An acidic, helical surface is an awkward thing to bind: its carboxylates give up water only at a cost, and a partner must offer them hydrogen bonds or positive charge while also fitting the nonpolar patches between them. The site here, on the fungal mitochondrial enzyme 5-demethoxyubiquinone hydroxylase, poses this problem to a nanobody.

Target: MLRSSLRNLNKFKNINITTEQKDIIDKLIRVDHAGELGANCIYAGQMYATKKAGPGRSDEIELVQHMWDQEKHHLSTFNKLIDDFRVRPTVLSPVWIAAGWFMGASTTALGKQSAMACTEAVETVIGEHYDDQITQLKKFEHLHPDLVKLRETCEQFRDDELEHLDTAVDHGAQQAPAHALLSAVIGSACKFGVWAAEKV

Starting nanobody: QVQLVESGGGLVQAGGSLRLSCTASGRTSSIFSMAWFRQAPGKEREFLATVYWLSGKTYYMDSVKGRFTISRDKGKNTVYLQMDSLKPEDTAVYYCTAKLAGKKALEYWGQGTQVTVSS

Structure prediction before any mutation:
Amino acid sequence: MLRSSLRNLNKFKNINITTEQKDIIDKLIRVDHAGELGANCIYAGQMYATKKAGPGRSDEIELVQHMWDQEKHHLSTFNKLIDDFRVRPTVLSPVWIAAGWFMGASTTALGKQSAMACTEAVETVIGEHYDDQITQLKKFEHLHPDLVKLRETCEQFRDDELEHLDTAVDHGAQQAPAHALLSAVIGSACKFGVWAAEKV
Amino acid sequence: QVQLVESGGGLVQAGGSLRLSCTASGRTSSIFSMAWFRQAPGKEREFLATVYWLSGKTYYMDSVKGRFTISRDKGKNTVYLQMDSLKPEDTAVYYCTAKLAGKKALEYWGQGTQVTVSS
Repeated sequence: MLRSSLRNLNKFKNINITTEQKDIIDKLIRVDHAGELGANCIYAGQMYATKKAGPGRSDEIELVQHMWDQEKHHLSTFNKLIDDFRVRPTVLSPVWIAAGWFMGASTTALGKQSAMACTEAVETVIGEHYDDQITQLKKFEHLHPDLVKLRETCEQFRDDELEHLDTAVDHGAQQAPAHALLSAVIGSACKFGVWAAEKV
Repeated sequence: QVQLVESGGGLVQAGGSLRLSCTASGRTSSIFSMAWFRQAPGKEREFLATVYWLSGKTYYMDSVKGRFTISRDKGKNTVYLQMDSLKPEDTAVYYCTAKLAGKKALEYWGQGTQVTVSS
């Protein structure tokens, strides 16, 4: 008989949860950590291209930096949650990191509206993902206060993503050339990234 | 900044079907998701289903999964709730909601449409 003790694999010992619930929590933290790292790569690419675009677009520097600073906070929080919940982080490859950076840089190089369309598409996918996770956590968060705190963190970060989405719309995302195509391509790439992060 | 108008409610026999519609107007470019709730007399408001606006992804309460279907038409700014195999306990006022992107997730509510299922 294989013996497994979930309490010995978790810094939050004495959590009374099933193996299935533990798997949901582990995947949530792993995927969100990978997603926040991806968001950081996208914003880094956007910042690089914004600065290369010259003085005509220097007002975008503050805008991108503000959103990026919030994503840095998100990543820092999930780095701690990886440690606190003893979760294996997803396997990251240089191709994945480069793809995120390139997506941010290339859309920014196409113009301000295209950069904002990228942000809109990314934040939509990430916001929907957090909202789904909030719904899942509410089903069993009563089992431990740390699960309530995790759900509250996801709510705050979802709200931050929705704020970034609204900012992108306010700054011309929906007026980008070929907006429907751009949104579909970027959205699909992000959904694939989330799916892949869940698997690896 | 978003107004929601529900339609399609009415009286139906048990086992029958109804399709509710909800059309959004105003600042619809910020819509993140739309959802359906219901409230029976003397009971708390109950969430039923959500559709995410850009992706079309859906989520259902277990109690209505398989009987109710949520869908949307972005071109018409309209969300639908197809209700099949209706039971008398489905009798309620059905509300459409929209959650908009923004600093706080702002939620707008329609006026509601009555659905009555007779035995």

Every structure, and every gain, loss or lack of change, is a computed estimate rather than a measurement. Numbering is sequential along each chain and follows no antibody scheme. Replacements are always in the nanobody, and each step is compared with the parent, the best design so far.

## Step 1: Tyr52 and Ser55

We begin in CDR2 with p.Tyr52Asp + p.Ser55Phe. Tyr52 rests against target Glu128 and Asp131 and hydrogen-bonds to Asp131 and Asp132, while Ser55 hydrogen-bonds to Glu128.

The variant is predicted to bind far worse, and its position on the target is uncertain. An added carboxylate among acids and a bulky ring in place of serine could each be responsible.

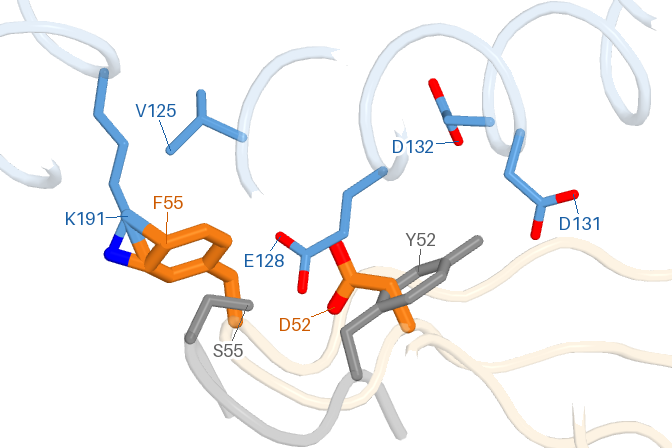
p.Tyr52Asp + p.Ser55Phe near target Glu128, Asp131 and Asp132, with old side chains gray, new ones orange and target residues blue. Throughout, dashed lines are the polar contacts of just the one model drawn; the text counts only contacts that most of the models share.

## Step 2: Lys99

In CDR3, p.Lys99Ser removes a lysine that forms a salt bridge with target Asp131 but sits near the like charge of Arg158.

The predicted effect is negative, with no reliable binding geometry. Serine relieves the repulsion, but probably leaves nothing to compensate for the lost bridge and long side chain.

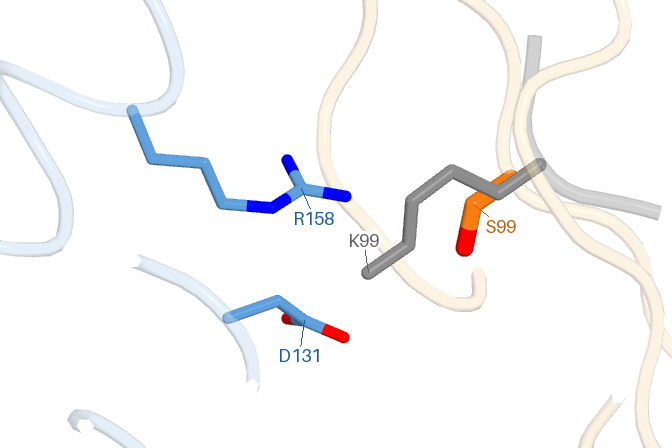
p.Lys99Ser with target Asp131 and Arg158.

## Step 3: Ser55

The replacement p.Ser55Glu changes only the serine that hydrogen-bonds to target Glu128.

It is predicted to destabilize the complex, and no clear arrangement emerges. Glutamate is larger, cannot normally donate that bond, and would probably repel Glu128.

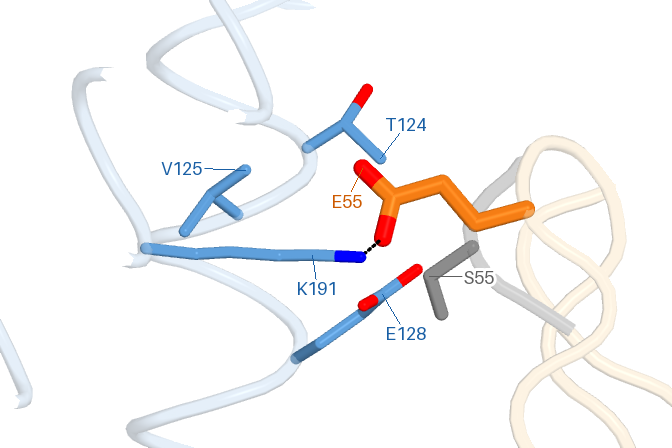
p.Ser55Glu with target Thr124, Val125, Glu128 and Lys191.

## Step 4: Arg27 and Tyr52

Next comes p.Arg27Leu + p.Tyr52Leu. Arg27, in CDR1, forms salt bridges with target Asp166 and Asp170; Tyr52 hydrogen-bonds to Asp131 and Asp132.

The predicted effect is strongly negative, and the nanobody cannot be placed reliably. Leucine can supply neither interaction, though we cannot tell which loss matters more.

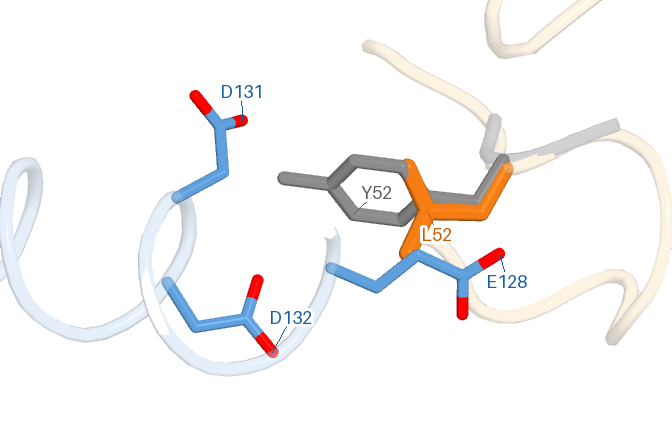
p.Tyr52Leu, overlaid on the parent's pose, with target Glu128, Asp131 and Asp132.

## Step 5: Phe32

With p.Phe32Leu, CDR1 gives up a ring that lies against target Gly127, Glu128 and Leu162.

This design is predicted to bind much worse, without a trustworthy pose. Glycine leaves room on a helix surface, which a broad, flat ring probably covers better than leucine does.

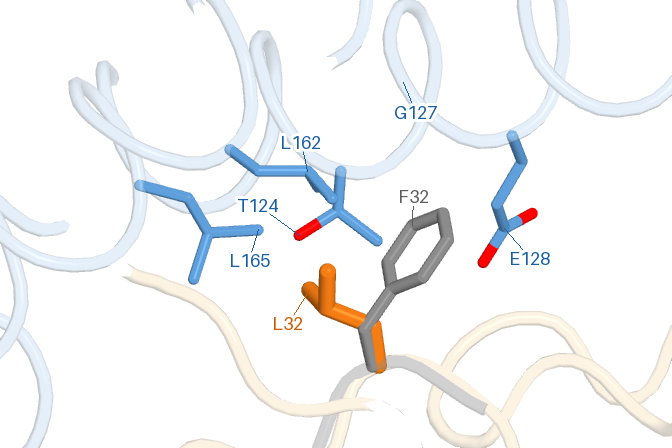
p.Phe32Leu, overlaid on the parent's pose, near target Gly127, Glu128 and Leu162.

## Step 6: Leu54 and Ala101

Now consider p.Leu54Ile + p.Ala101Arg. Leu54, in CDR2, contacts target Thr124, and Ala101, in CDR3, only grazes Leu162, Leu165 and Asp166.

The pair is predicted to stabilize the complex greatly and becomes the parent. Ile54 keeps the Thr124 contact and reaches target Leu165, while Arg101 forms a salt bridge with Asp166. Extra nonpolar contact and a matched charge may both help, but their shares are unresolved.

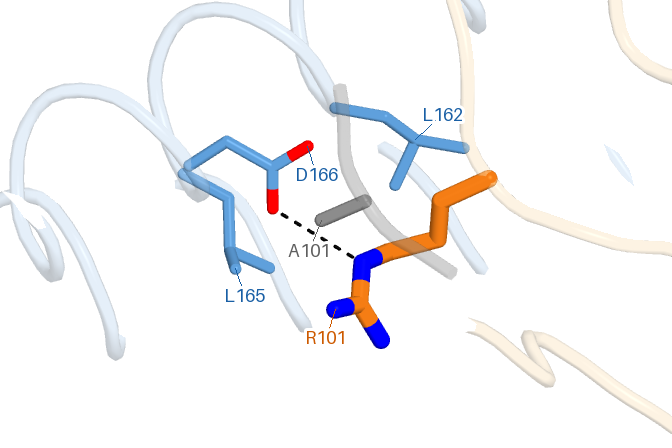
p.Ala101Arg with target Leu162, Leu165 and Asp166.

## Step 7: Ser55 and Arg101

In p.Ser55Leu + p.Arg101Lys, the residues replaced are those bonding to target Glu128 and Asp166, respectively.

The predicted effect is large and negative, leaving the binding mode unsettled. Leucine lacks the hydroxyl, and lysine keeps the charge without arginine's broad hydrogen-bonding group. Either could matter, so lysine itself cannot be judged.

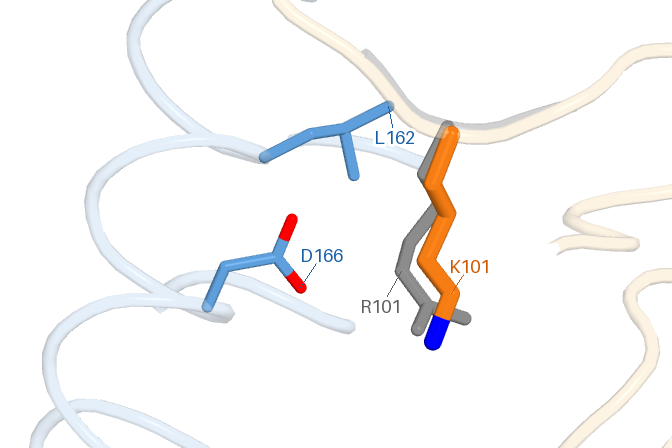
p.Arg101Lys, overlaid on the parent's pose, with target Leu162 and Asp166.

## Step 8: Lys99

The replacement p.Lys99Leu returns to the lysine paired with target Asp131 and close to Arg158.

The variant is predicted to bind better and is carried forward. Leu99 nestles against target Arg158 and Leu162, and the nanobody's Phe32 trades contact with Asp131 for Leu165. Serine also removed the repulsion, so leucine's nonpolar bulk is the likely difference. Good packing can apparently outweigh a salt bridge made beside a like charge.

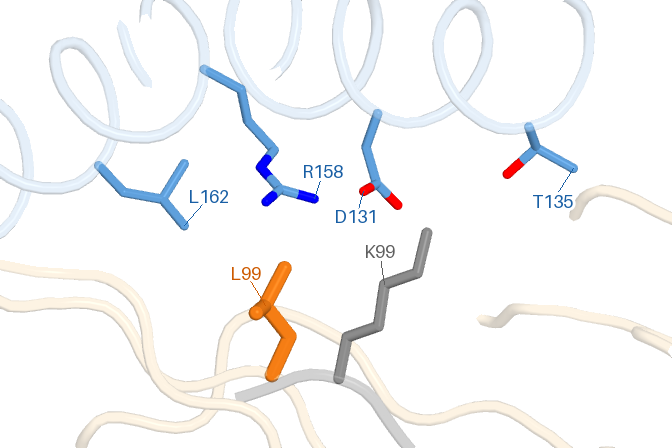
p.Lys99Leu with target Asp131, Thr135, Arg158 and Leu162.

## Step 9: Ser55 and Lys57

Both replacements in p.Ser55Thr + p.Lys57Arg lie in CDR2, where Ser55 bonds to target Glu128 and Lys57 forms a salt bridge with Asp132.

They are predicted to destabilize the complex severely, and no dependable pose results. Hydroxyl and charge are both retained, suggesting a problem of shape at one position or both.

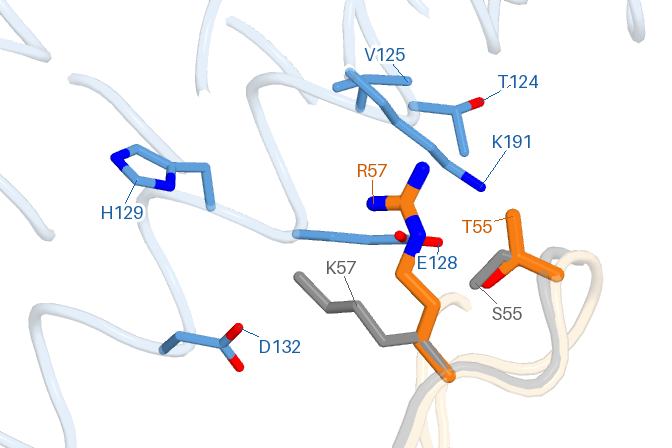
p.Ser55Thr + p.Lys57Arg, overlaid on the parent's pose, near target Glu128, His129 and Asp132.

## Step 10: Gly102

Here p.Gly102Pro alters a CDR3 glycine that brushes target Asp159, Leu162, Glu163 and Asp166.

The design is predicted to bind far worse. Pro102 only skims Asp166, the nanobody's Leu99 loses target Arg158 and Leu162, and its Phe32 shifts from Leu165 back to Asp131. Proline's restricted backbone probably reshapes the loop, disturbing its neighbors' packing.

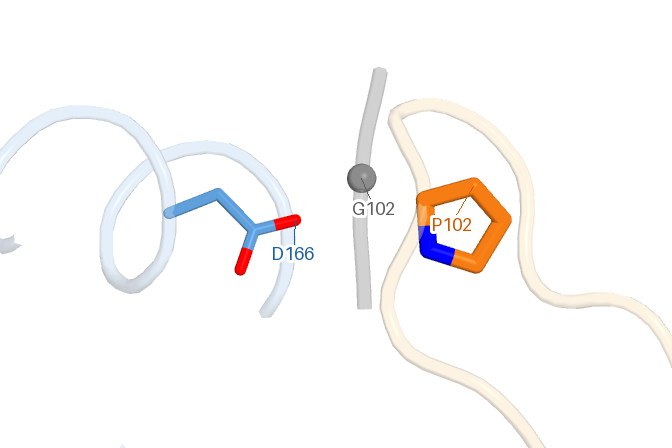
p.Gly102Pro with target Asp166.

## Step 11: Lys57 and Tyr59

With p.Lys57Leu + p.Tyr59Asn, we replace the lysine paired with target Asp132 and a tyrosine lying against Asp132 and Thr135.

A strongly negative effect is predicted, and the docking is uncertain. Losing the charge, the aromatic surface or both could explain it.

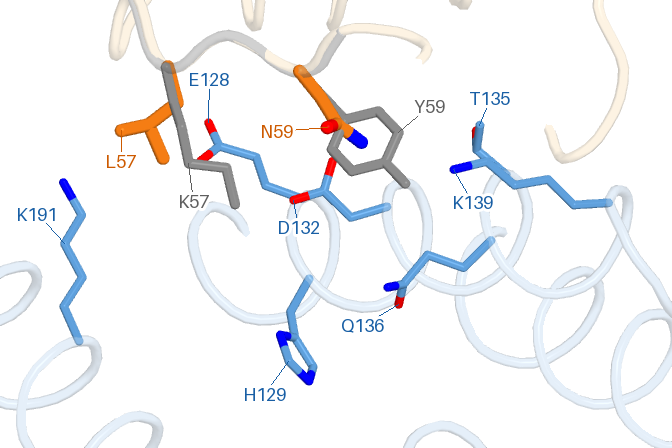
p.Lys57Leu + p.Tyr59Asn, overlaid on the parent's pose, near target Asp132, Thr135 and Gln136.

## Step 12: Phe32 and Ala105

The next pair is p.Phe32Leu + p.Ala105Ile. Phe32 now covers target Gly127, Glu128, Leu162 and Leu165, and Ala105, in CDR3, touches Asp159.

The variant is predicted to bind much worse and has no well-defined placement. Since p.Phe32Leu alone was very unfavorable in an earlier parent, we learn little about isoleucine.

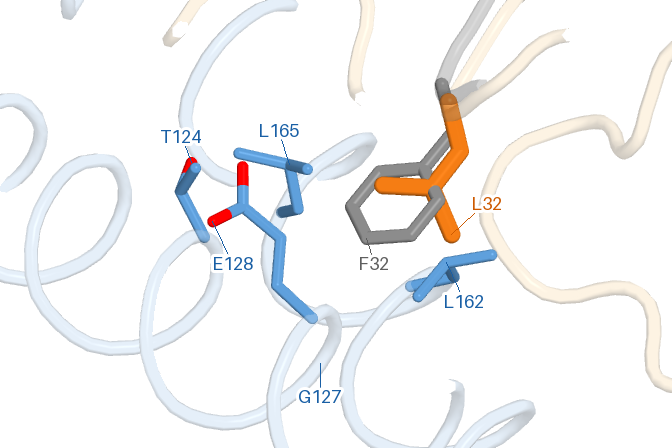
p.Phe32Leu, overlaid on the parent's pose, near target Gly127, Glu128, Leu162 and Leu165.

## Step 13: Ser33 and Ser55

In p.Ser33Arg + p.Ser55Asp, the first serine, in CDR1, makes marginal contact with target Asp131, and the second bonds to Glu128.

The combination is predicted to destabilize the complex substantially, with no credible geometry. Aspartate may repel Glu128 and arginine may lack room, but the effects cannot be separated.

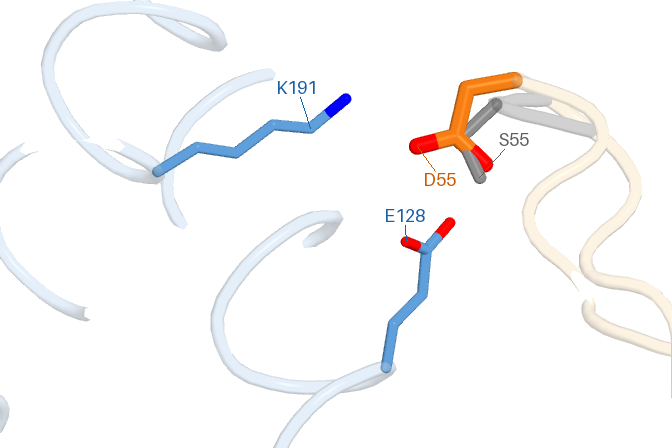
p.Ser55Asp, overlaid on the parent's pose, with target Glu128 and Lys191.

## Step 14: Ser55

The replacement p.Ser55Asn puts an amide where the hydroxyl bonds to target Glu128.

The predicted effect is sharply negative, and the pose is unresolved. Asparagine is neutral and can donate hydrogen bonds, so size or geometry seems to matter beyond charge.

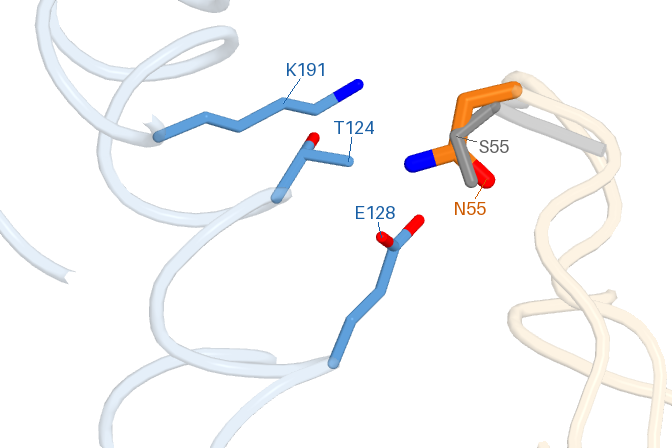
p.Ser55Asn, overlaid on the parent's pose, with target Thr124, Glu128 and Lys191.

## Step 15: Ser55

On its own, p.Ser55Thr adds just a methyl group to the partner of target Glu128.

It is predicted to bind far worse, again without a reliable pose. Every residue tried here is larger than serine, suggesting tight space or a loop shape that tolerates little change. This replacement could also account for step 9, leaving arginine at 57 an open question.

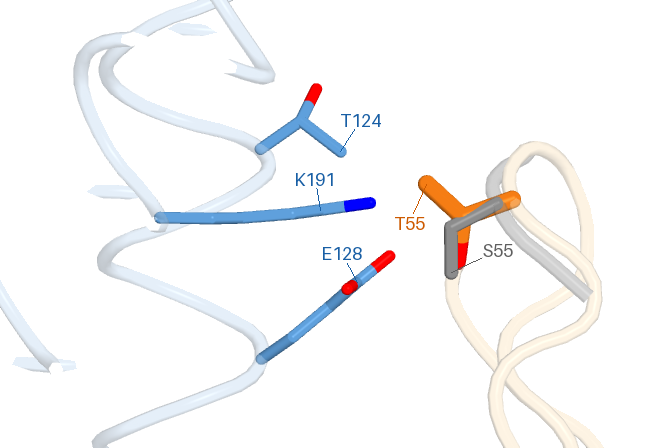
p.Ser55Thr, overlaid on the parent's pose, with target Thr124, Glu128 and Lys191.

## Step 16: Arg101 and Gly102

In CDR3 we have p.Arg101Gly + p.Gly102Val. In this parent, Arg101 bridges to target Asp166 and also lies along Leu162, Leu165 and Val169, while Gly102 touches the target only lightly.

The pair is predicted to destabilize the complex greatly. Gly101 merely grazes Leu162 and Asp166, and Val102 makes no lasting contact. The nanobody's Leu99 loses target Leu162, although Ile54 gains Leu165. Both the missing arginine and a stiffer backbone at 102 may contribute.

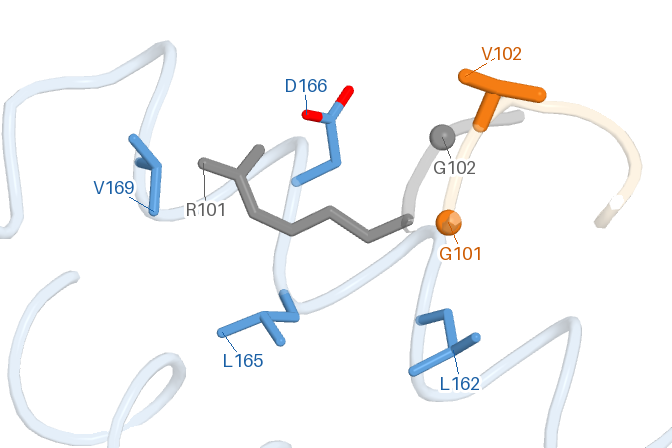
p.Arg101Gly + p.Gly102Val with target Leu162, Leu165, Asp166 and Val169.

## What the target wants

The best design is the parent from step 8, carrying p.Leu54Ile + p.Lys99Leu + p.Ala101Arg. It is predicted to bind far better than the start, with a confidently modelled interface.

Final nanobody: QVQLVESGGGLVQAGGSLRLSCTASGRTSSIFSMAWFRQAPGKEREFLATVYWISGKTYYMDSVKGRFTISRDKGKNTVYLQMDSLKPEDTAVYYCTALLRGKKALEYWGQGTQVTVSS

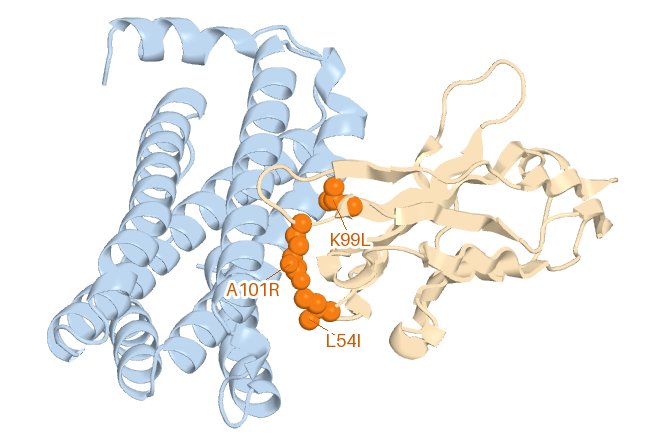
The final complex, with the target pale blue, the nanobody pale orange and side chains that differ from the start as orange spheres.

Along the acidic stretch from target Glu128 to Asp132, the predictions favor keeping CDR2's polar partners: a small serine at 55, a hydrogen-bonding tyrosine at 52 and lysine at 57, with Tyr59 resting on Thr135. Only Ser55 among these was tested alone. The nanobody's framework residues Phe47 and Met61 add untested contacts with target Thr135 and Lys139.

Around target Leu162 and Leu165, the predictions favor nonpolar coverage from an aromatic ring at nanobody position 32 and leucine at 99. They also favor the pairing of Ile54, against target Thr124, with Arg101, which combines packing with a salt bridge to Asp166.

They disfavor larger residues at 55, leucine at 32, serine at 99 and proline at 102, as well as new acids facing the target's carboxylates. Positive charge appears most useful where it meets an acid with no like charge close by.